# A nanobody against an archaeal pyridoxamine 5'-phosphate oxidase domain

A tryptophan on a helix marks this site, with a phenylalanine and a leucine nearby and glutamates and lysines around them. The target is an archaeal pyridoxamine 5'-phosphate oxidase N-terminal domain-containing protein, and the binder is a nanobody, numbered sequentially along its chain. All structures and binding effects here come from computation, not measurement.

Target: MTRHTDYIINLSLIEILMERIEKYLKKHNTMTIATVGKKGISAAAVFYAETKKCDYLVFVSSSKSEHIANSLVEKRCAVTIQNDGLDWEIIKGLQIKGNVELADENDWNIYFEKFPYIKDNKTLSKSLEKVDLYKFTFSWARLIDNSKGFGNRFEINY

Starting nanobody: QVQLVESGGGSAQPGGSLRLSCAVSGSPIYAYKTGWFRQAPGKQRELVARISSFSGDTNYADSVKGRFTISRDNGWNTVYLQSNSLKPEDSAVYYCNVERTIRVLNKEYNYWGQGTQVTVSS

A model of the two together, with the target as the first chain:
């Protein structure tokens, strides 16, 4: 095999494996975000929406939540997304490291693409009046998938 | 970048109607407080009507209650002001406004259109 043939094969494999991460993100809507600040460590579950390229997630939170207060001191955080109640043979989950910051003005479109029903529900719509939108930008991710072999995992740097 | 373009202004007779439109780009209006203000010569800009972010609750100046209706179309990202039973005192430049609140920073950002003239003759 020539070097350029090996390069093309490696790119195709990376694209396939990244598509597995993207598919996993699109099938789930809740993440646990772990943050650190002056008063310690927080872990909190939040709803998220992925970008089309799956290079960052957006989520809403109150400005008074501990994980947001932590993010003002330290932007680096970790995220997990996993199925619950699975047998060990089919455990599947995603681990992500990255940064949290305020989302951009257009990022609300990403949130509403995944949760379009909010616009039709006055209670849900009104609850959004009390939050800000944040983005979590990936630096590293690991997909674990025991259905592809026990301990099967894929890692990528962004 | 948030941009607002007003249209639908012009001349009307007393008792007439005009429909003002504000096309917004660069942000979804559903997520922001939007509204209409107006300014007559020699006067301060005043609120006419407002729609809250998300829930869409409306608020009107007393001088236009029952005559003007604010609405939005999230699909076209456009805010409307249906102005009925127009009076000469409604003559002004009408401005569309989008207000973004960032709670964690305790800041508000306001975006304005360039305005559209409404003239109600006697």
């Amino acid at each position: 095999m020539t070097r350029h043939t090996d390069y093309i094969i490696n790119l195709s494999l990376i694209e396939i494996l990244m598509e597995r991460i993207e598919k996993y993100l699109k099938k789930h809507n809740t993440m646990t975000i772990a943050t650190v600040g002056k008063k310690g460590i927080s872990a909190a579950a939040v709803f998220y929406a992925e970008t089309k390229k799956c290079d960052y997630l957006v989520f809403v939170s109150s400005s008074k939540s501990e994980h947001i207060a932590n993010s003002l001191v330290e932007k680096r955080c970790a995220v997990t997304i996993q199925n619950d109640g699975l047998d060990w043979e089919i455990i599947k989950g995603l681990q992500i490291k990255g940064n949290v910051e305020l989302a951009d003005e257009n990022d609300w479109n990403i949130y509403f693409e995944k949760f379009p029903y909010i616009k039709d529900n006055k209670t849900l719509s009104k609850s959004l009046e009390k939050v800000d939108l944040y983005k979590f930008t990936f630096s590293w991710a690991r997909l674990i998938d025991n259905s592809k072999g026990f301990g099967n995992r894929f890692e990528i740097n962004y | 970048q948030v941009q607002l373009v007003e249209s639908g202004g012009g001349s009307a007779q007393p008792g007439g109607s005009l429909r003002l439109s504000c096309a917004v780009s660069g942000s979804p209006i559903y997520a922001y407080k939007t509204g209409w203000f107006r300014q007559a010569p020699g006067k301060q800009r005043e609120l006419v009507a407002r729609i809250s972010s998300f829930s869409g609750d409306t608020n009107y100046a007393d001088s236009v209650k029952g005559r003007f209706t604010i609405s939005r179309d999230n699909g076209w990202n456009t805010v409307y002001l249906q102005s009925n039973s127009l009076k000469p005192e409604d003559s002004a430049v009408y401005y569309c406004n989008v207000e973004r609140t960032i709670r964690v920073l305790n800041k508000e950002y306001n975006y304005w259109g360039q305005g559209t003239q409404v003239t109600v003759s006697s």

Initially, the nanobody's Phe54, in CDR2, lies against target Trp108, Phe112, Ser125, Leu128 and Glu129. CDR1 follows the helix carrying Trp108, while CDR3 reaches the strand residues Leu102 and Asp132. Each trial modifies the incumbent, the best design so far.

## CDR1 and CDR2 along the helices

Following G26S and Y111K in trial 1, predicted binding is essentially unaltered. The backbone hydrogen bond from CDR1 position 26 moves from target Asn106 to Asn109. In CDR3, lysine gives up the tyrosine's hydrogen bond to target Glu105, but the binder's Tyr32 gains one, perhaps compensating. Neither substitution is kept.

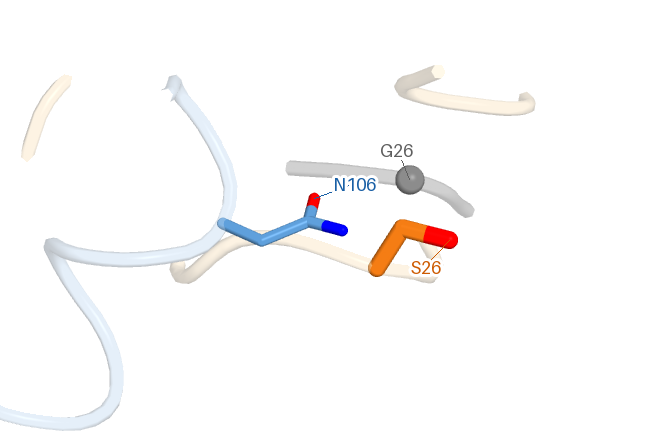
G26S beside target Asn106, with the old side chain gray, the new one orange and target residues blue. Only one of the repeated predictions is pictured each time, with dashes for its possible hydrogen bonds; the discussion ignores those that don't recur across predictions.

Trial 2, F54V with S55W, is computed to be far worse than the incumbent. No reliable complex emerges, so the explanation is inference: valine is probably too short to cover the hydrophobic patch, and tryptophan cannot reproduce the serine's compact hydrogen bonding to target Glu129.

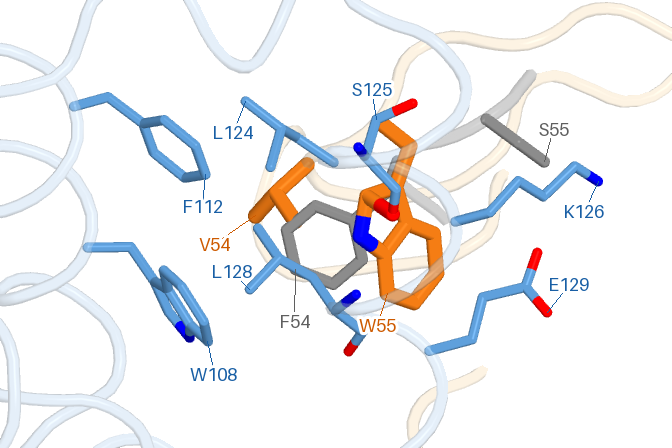
F54V and S55W near target Trp108, Phe112, Leu128 and Glu129.

With G26N, Y30D and F54S in trial 3, modelled binding gets much worse, again without a dependable pose. Tyr30 normally rests against target Phe112 and Lys119. Replacing both it and Phe54 with small polar residues plausibly leaves Phe112 uncovered, though the three substitutions cannot be separated.

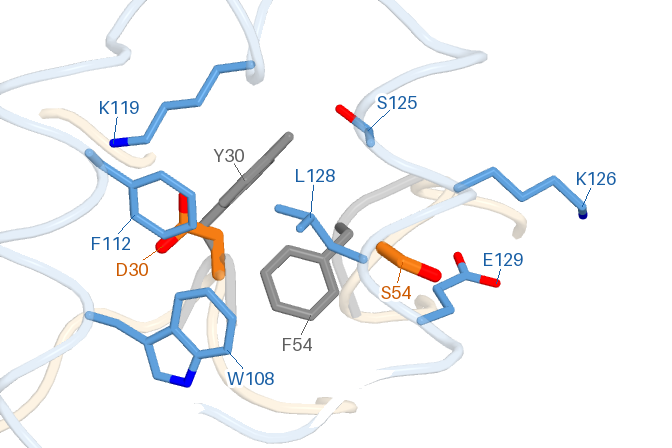
F54S and Y30D, laid onto the incumbent's pose, near target Trp108, Phe112 and Lys119.

For P28V, trial 4, binding probably persists unchanged. The proline touches target Asn109; valine instead makes a backbone hydrogen bond to Asn106, while the binder's Gly26 loses its own. This looks like an even exchange, and the incumbent stays.

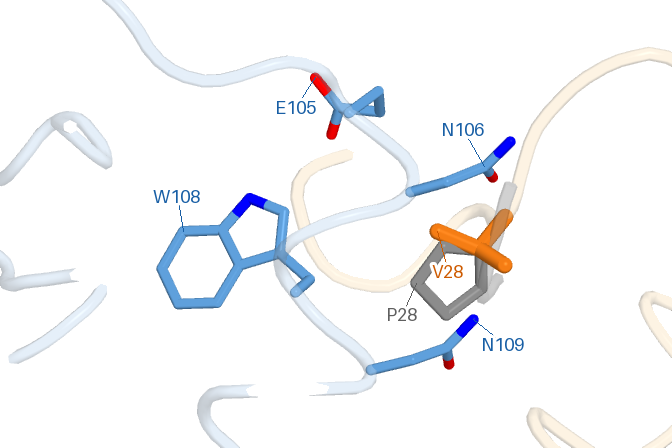
P28V beside target Glu105, Asn106 and Asn109.

With Y30R and R103S in place, trial 5 appears to underperform the incumbent badly. Its placement is uncertain. Arginine at 30 would bring positive charge near target Lys119, while serine at 103 would shorten a side chain that lies along target Lys130. Either could be responsible.

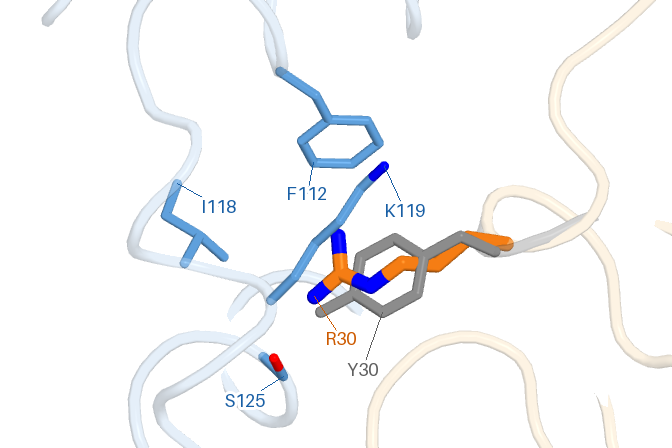
Y30R, laid onto the incumbent's pose, near target Phe112 and Lys119.

Trial 6 tests Y30W alone, and its predicted binding is judged equivalent. The indole meets target Phe112 and Lys119 just as tyrosine does, while the binder's Gly26 loses its bond to Asn106. Either ring seems acceptable, and tyrosine remains.

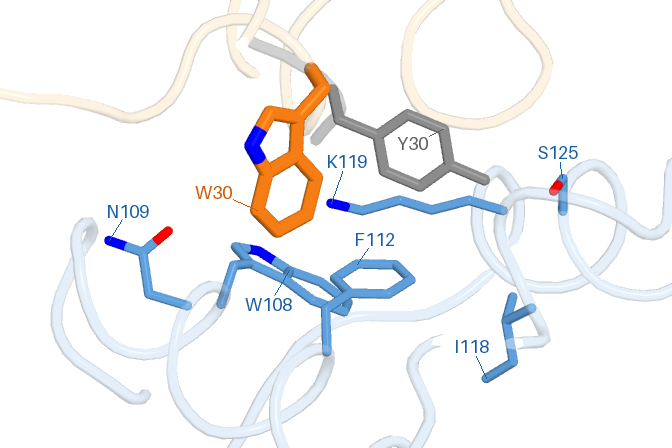
Y30W near target Phe112, Ile118 and Lys119.

## Target residues 129 to 132 and the neighboring helical face

Following R103H in trial 7, predicted binding is enhanced. This CDR3 arginine hydrogen-bonds to the backbone of target Glu129 and Val131 and rests along Lys130. Histidine gives up the Val131 bond, keeps the other contacts, including the main-chain bond to Asp132, and now lies against Val131 and Asp132 too. A compact ring may fit this stretch more snugly than a long, flexible cation. R103H is carried forward.

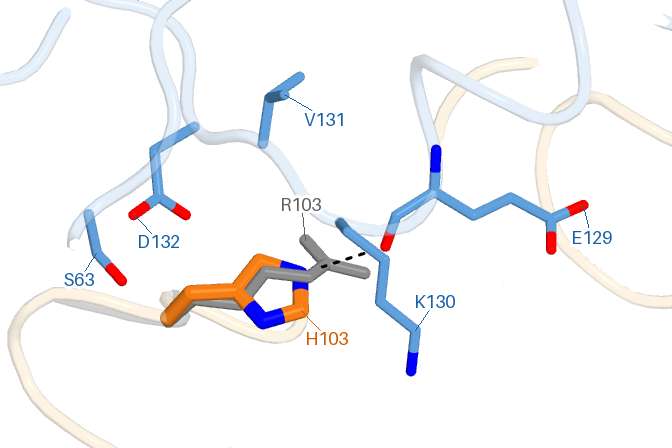
R103H alongside target Glu129, Lys130, Val131 and Asp132.

Trial 8 puts Y30W on this background and computes as equivalent. Tryptophan adds contact with target Ile118 but forfeits the hydrogen bond that tyrosine now makes to Ser125. These may cancel, and the substitution is not retained.

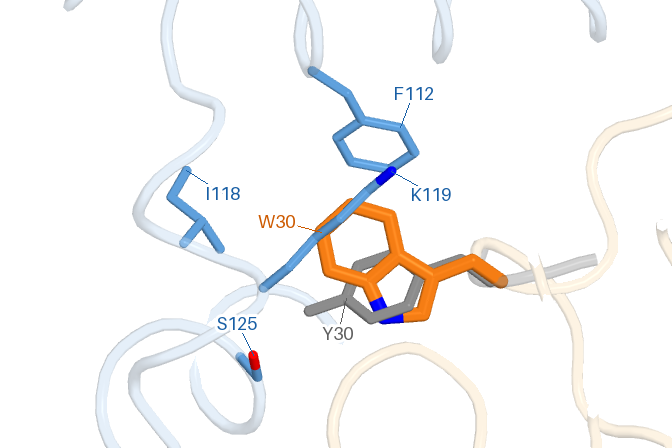
Y30W among target Phe112, Ile118, Lys119 and Ser125.

With S27R, F54Y and S55T in trial 9, modelled binding gets much worse, and no trustworthy pose is found. The binder's Ser27 only grazes the target, and the other changes look conservative. Still, tyrosine would push a hydroxyl into a largely nonpolar patch, and threonine's methyl could disturb the bonding to target Glu129.

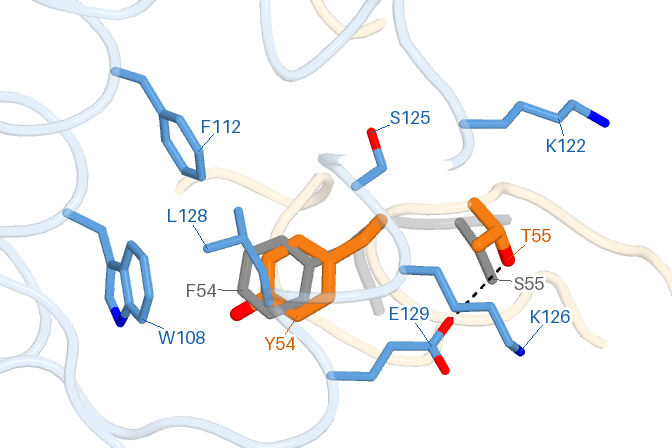
F54Y and S55T near target Trp108, Phe112, Leu128 and Glu129.

For Y30W, A31V and S53P together, trial 10, binding probably improves. Trp30 now spans target Trp108, Asn109 and Phe112, and Val31 offers Trp108 more hydrocarbon than alanine does. Pro53 settles against target Glu129, which serine hardly reaches, and may stiffen CDR2. The binder's Ser27 and Tyr32 gain hydrogen bonds to Glu105, although Ser55 loses its bonds to Glu129. Since Y30W alone is neutral, the gain presumably involves the other substitutions. All three are kept.

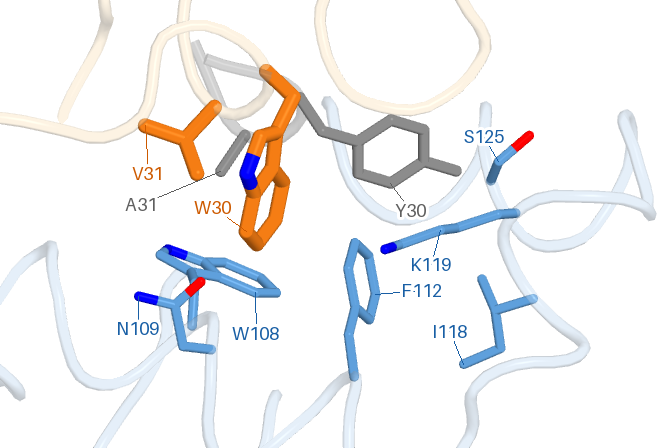
Y30W and A31V near target Trp108, Asn109 and Phe112.

## The patch around target Trp108

With S27Y and F54L in place, trial 11 appears to fall far short of the incumbent. Leucine still touches target Phe112, Ser125 and Leu128 but misses Trp108 and Glu129, suggesting that hydrophobicity without a ring's reach is insufficient. Tyr27 also replaces a hydrogen bond to target Glu105 with simple contact, so the blame may be shared.

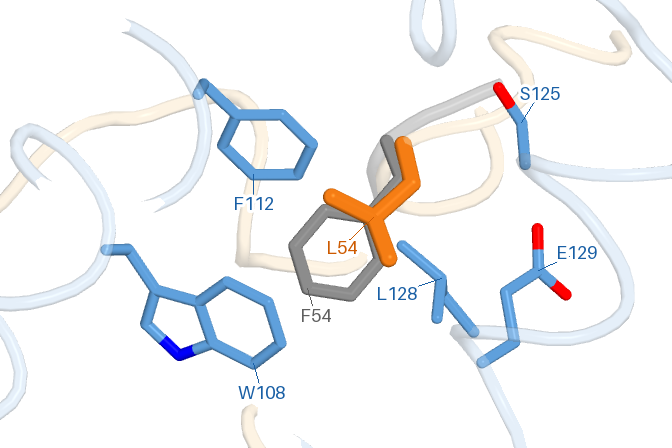
F54L near target Trp108, Phe112 and Leu128.

Trial 12 combines Y32K and F54H, and its predicted binding is judged worse. Lys32 exchanges a hydrogen bond to target Glu105 for a salt bridge, but the smaller, more polar His54 loses both Trp108 and Phe112. The binder's Trp30 also leaves Trp108 and Asn109. Any benefit from the charge pair seems outweighed.

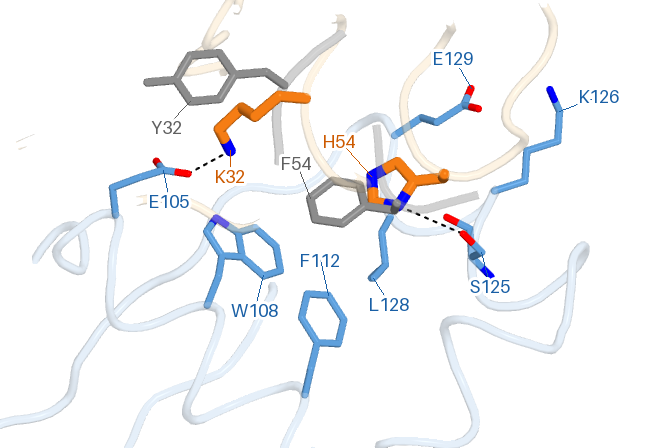
Y32K and F54H near target Glu105, Trp108 and Phe112.

## CDR3 against the strands

Following the reversion H103R in trial 13, predicted binding is reduced. Arginine preserves the hydrogen bonds to target Glu129 and Asp132 but loses histidine's close fit against Val131 and Asp132. The preference for histidine thus holds in a second background.

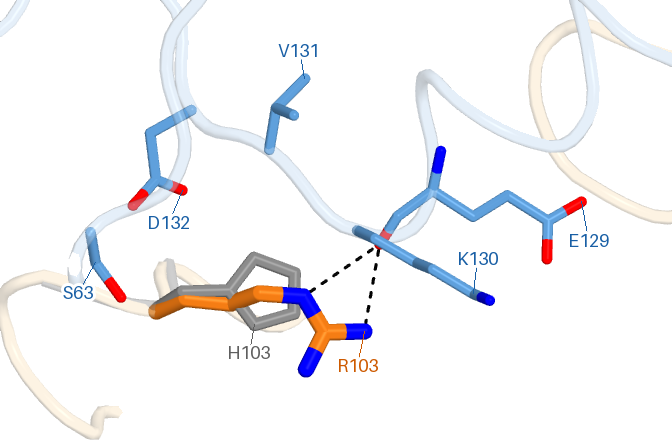
H103R alongside target Glu129, Lys130, Val131 and Asp132.

Trial 14, I102A with V104L, also computes as worse. Alanine scarcely reaches target Leu102, which the isoleucine covers. Leucine at 104 picks up Leu102 and keeps the backbone bond to target Asp132, but no longer nestles against that residue. Lost nonpolar contact is a plausible cause, though CDR1 contacts shift as well.

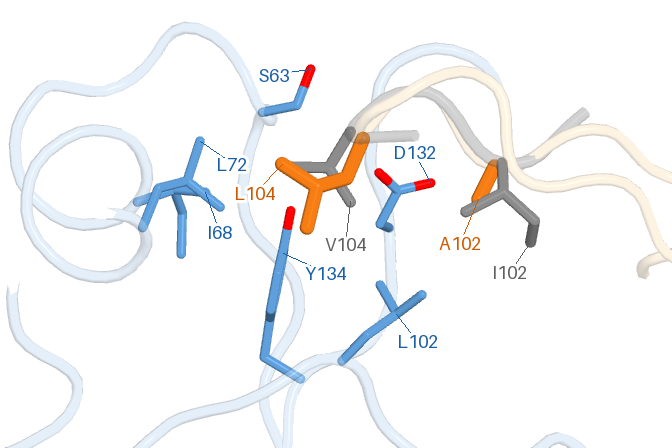
I102A and V104L near target Leu72, Leu102, Asp132 and Tyr134.

## The polar rim

With P53H and S55Y in trial 15, modelled binding gets worse. Histidine touches target Glu129 as proline does, and tyrosine meets Lys122 where serine meets Ser125. These contacts explain little; extra bulk or lost rigidity may unsettle the loop carrying the binder's Phe54.

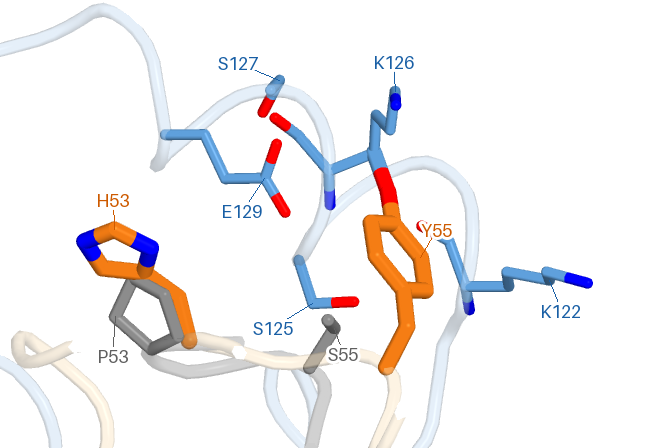
P53H and S55Y near target Lys122, Ser125 and Glu129.

For P28V with E99A, trial 16, binding probably improves. Proline only brushes target Glu105, whereas valine lies against it and adds a backbone hydrogen bond. The binder's Ser55 regains a bond to Glu129, Ser27 loses its bond to Glu105, and Trp30 trades Trp108 and Asn109 for Lys119. Position 99 has no persistent target contact either way, so any effect there is presumably indirect. P28V is neutral on the starting background, and neither substitution can take sole credit. Both are kept.

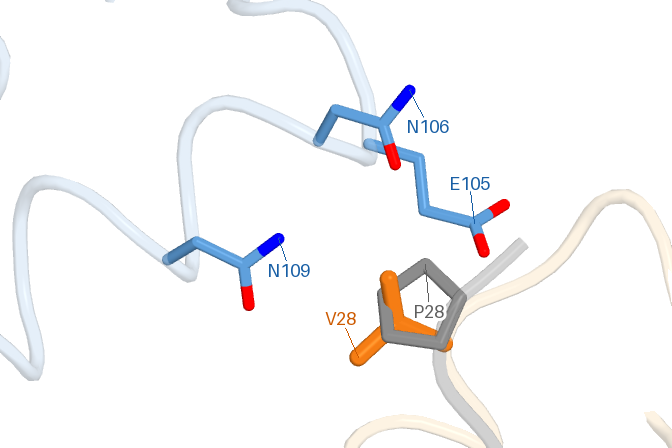
P28V beside target Glu105, Asn106 and Asn109.

## What the target wants

The best design carries P28V, Y30W, A31V, S53P, E99A and R103H, and is predicted to bind far better than the starting nanobody.

Final nanobody: QVQLVESGGGSAQPGGSLRLSCAVSGSVIWVYKTGWFRQAPGKQRELVARISPFSGDTNYADSVKGRFTISRDNGWNTVYLQSNSLKPEDSAVYYCNVARTIHVLNKEYNYWGQGTQVTVSS

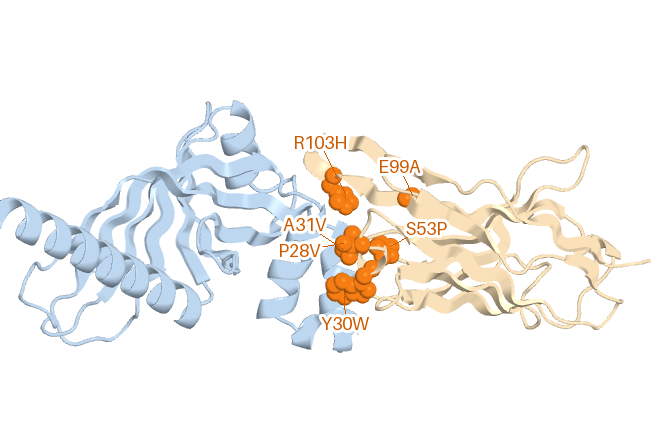
The final complex, with the target pale blue, the binder pale orange and side chains that differ from the start as orange spheres.

The predictions favor phenylalanine at binder position 54, spanning target Trp108, Phe112 and Leu128, supported by an aromatic ring at 30 and a small nonpolar residue at 31. In CDR3 they favor histidine over arginine at 103, the clearest isolated gain, flanked by Ile102, Val104 and Leu105 covering target Leu102. Main-chain bonds from 103 and 104 hold target Asp132.

Around the rim, the modelled interface uses binder Val28, Tyr32 and Arg100 against Glu105, compact Pro53 and Ser55 against Glu129, and Asp57 paired with Lys122 and Lys126. The predictions argue against replacing Phe54, putting charge at 30, enlarging 55 or trimming 102, although each of those changes is tested only alongside others.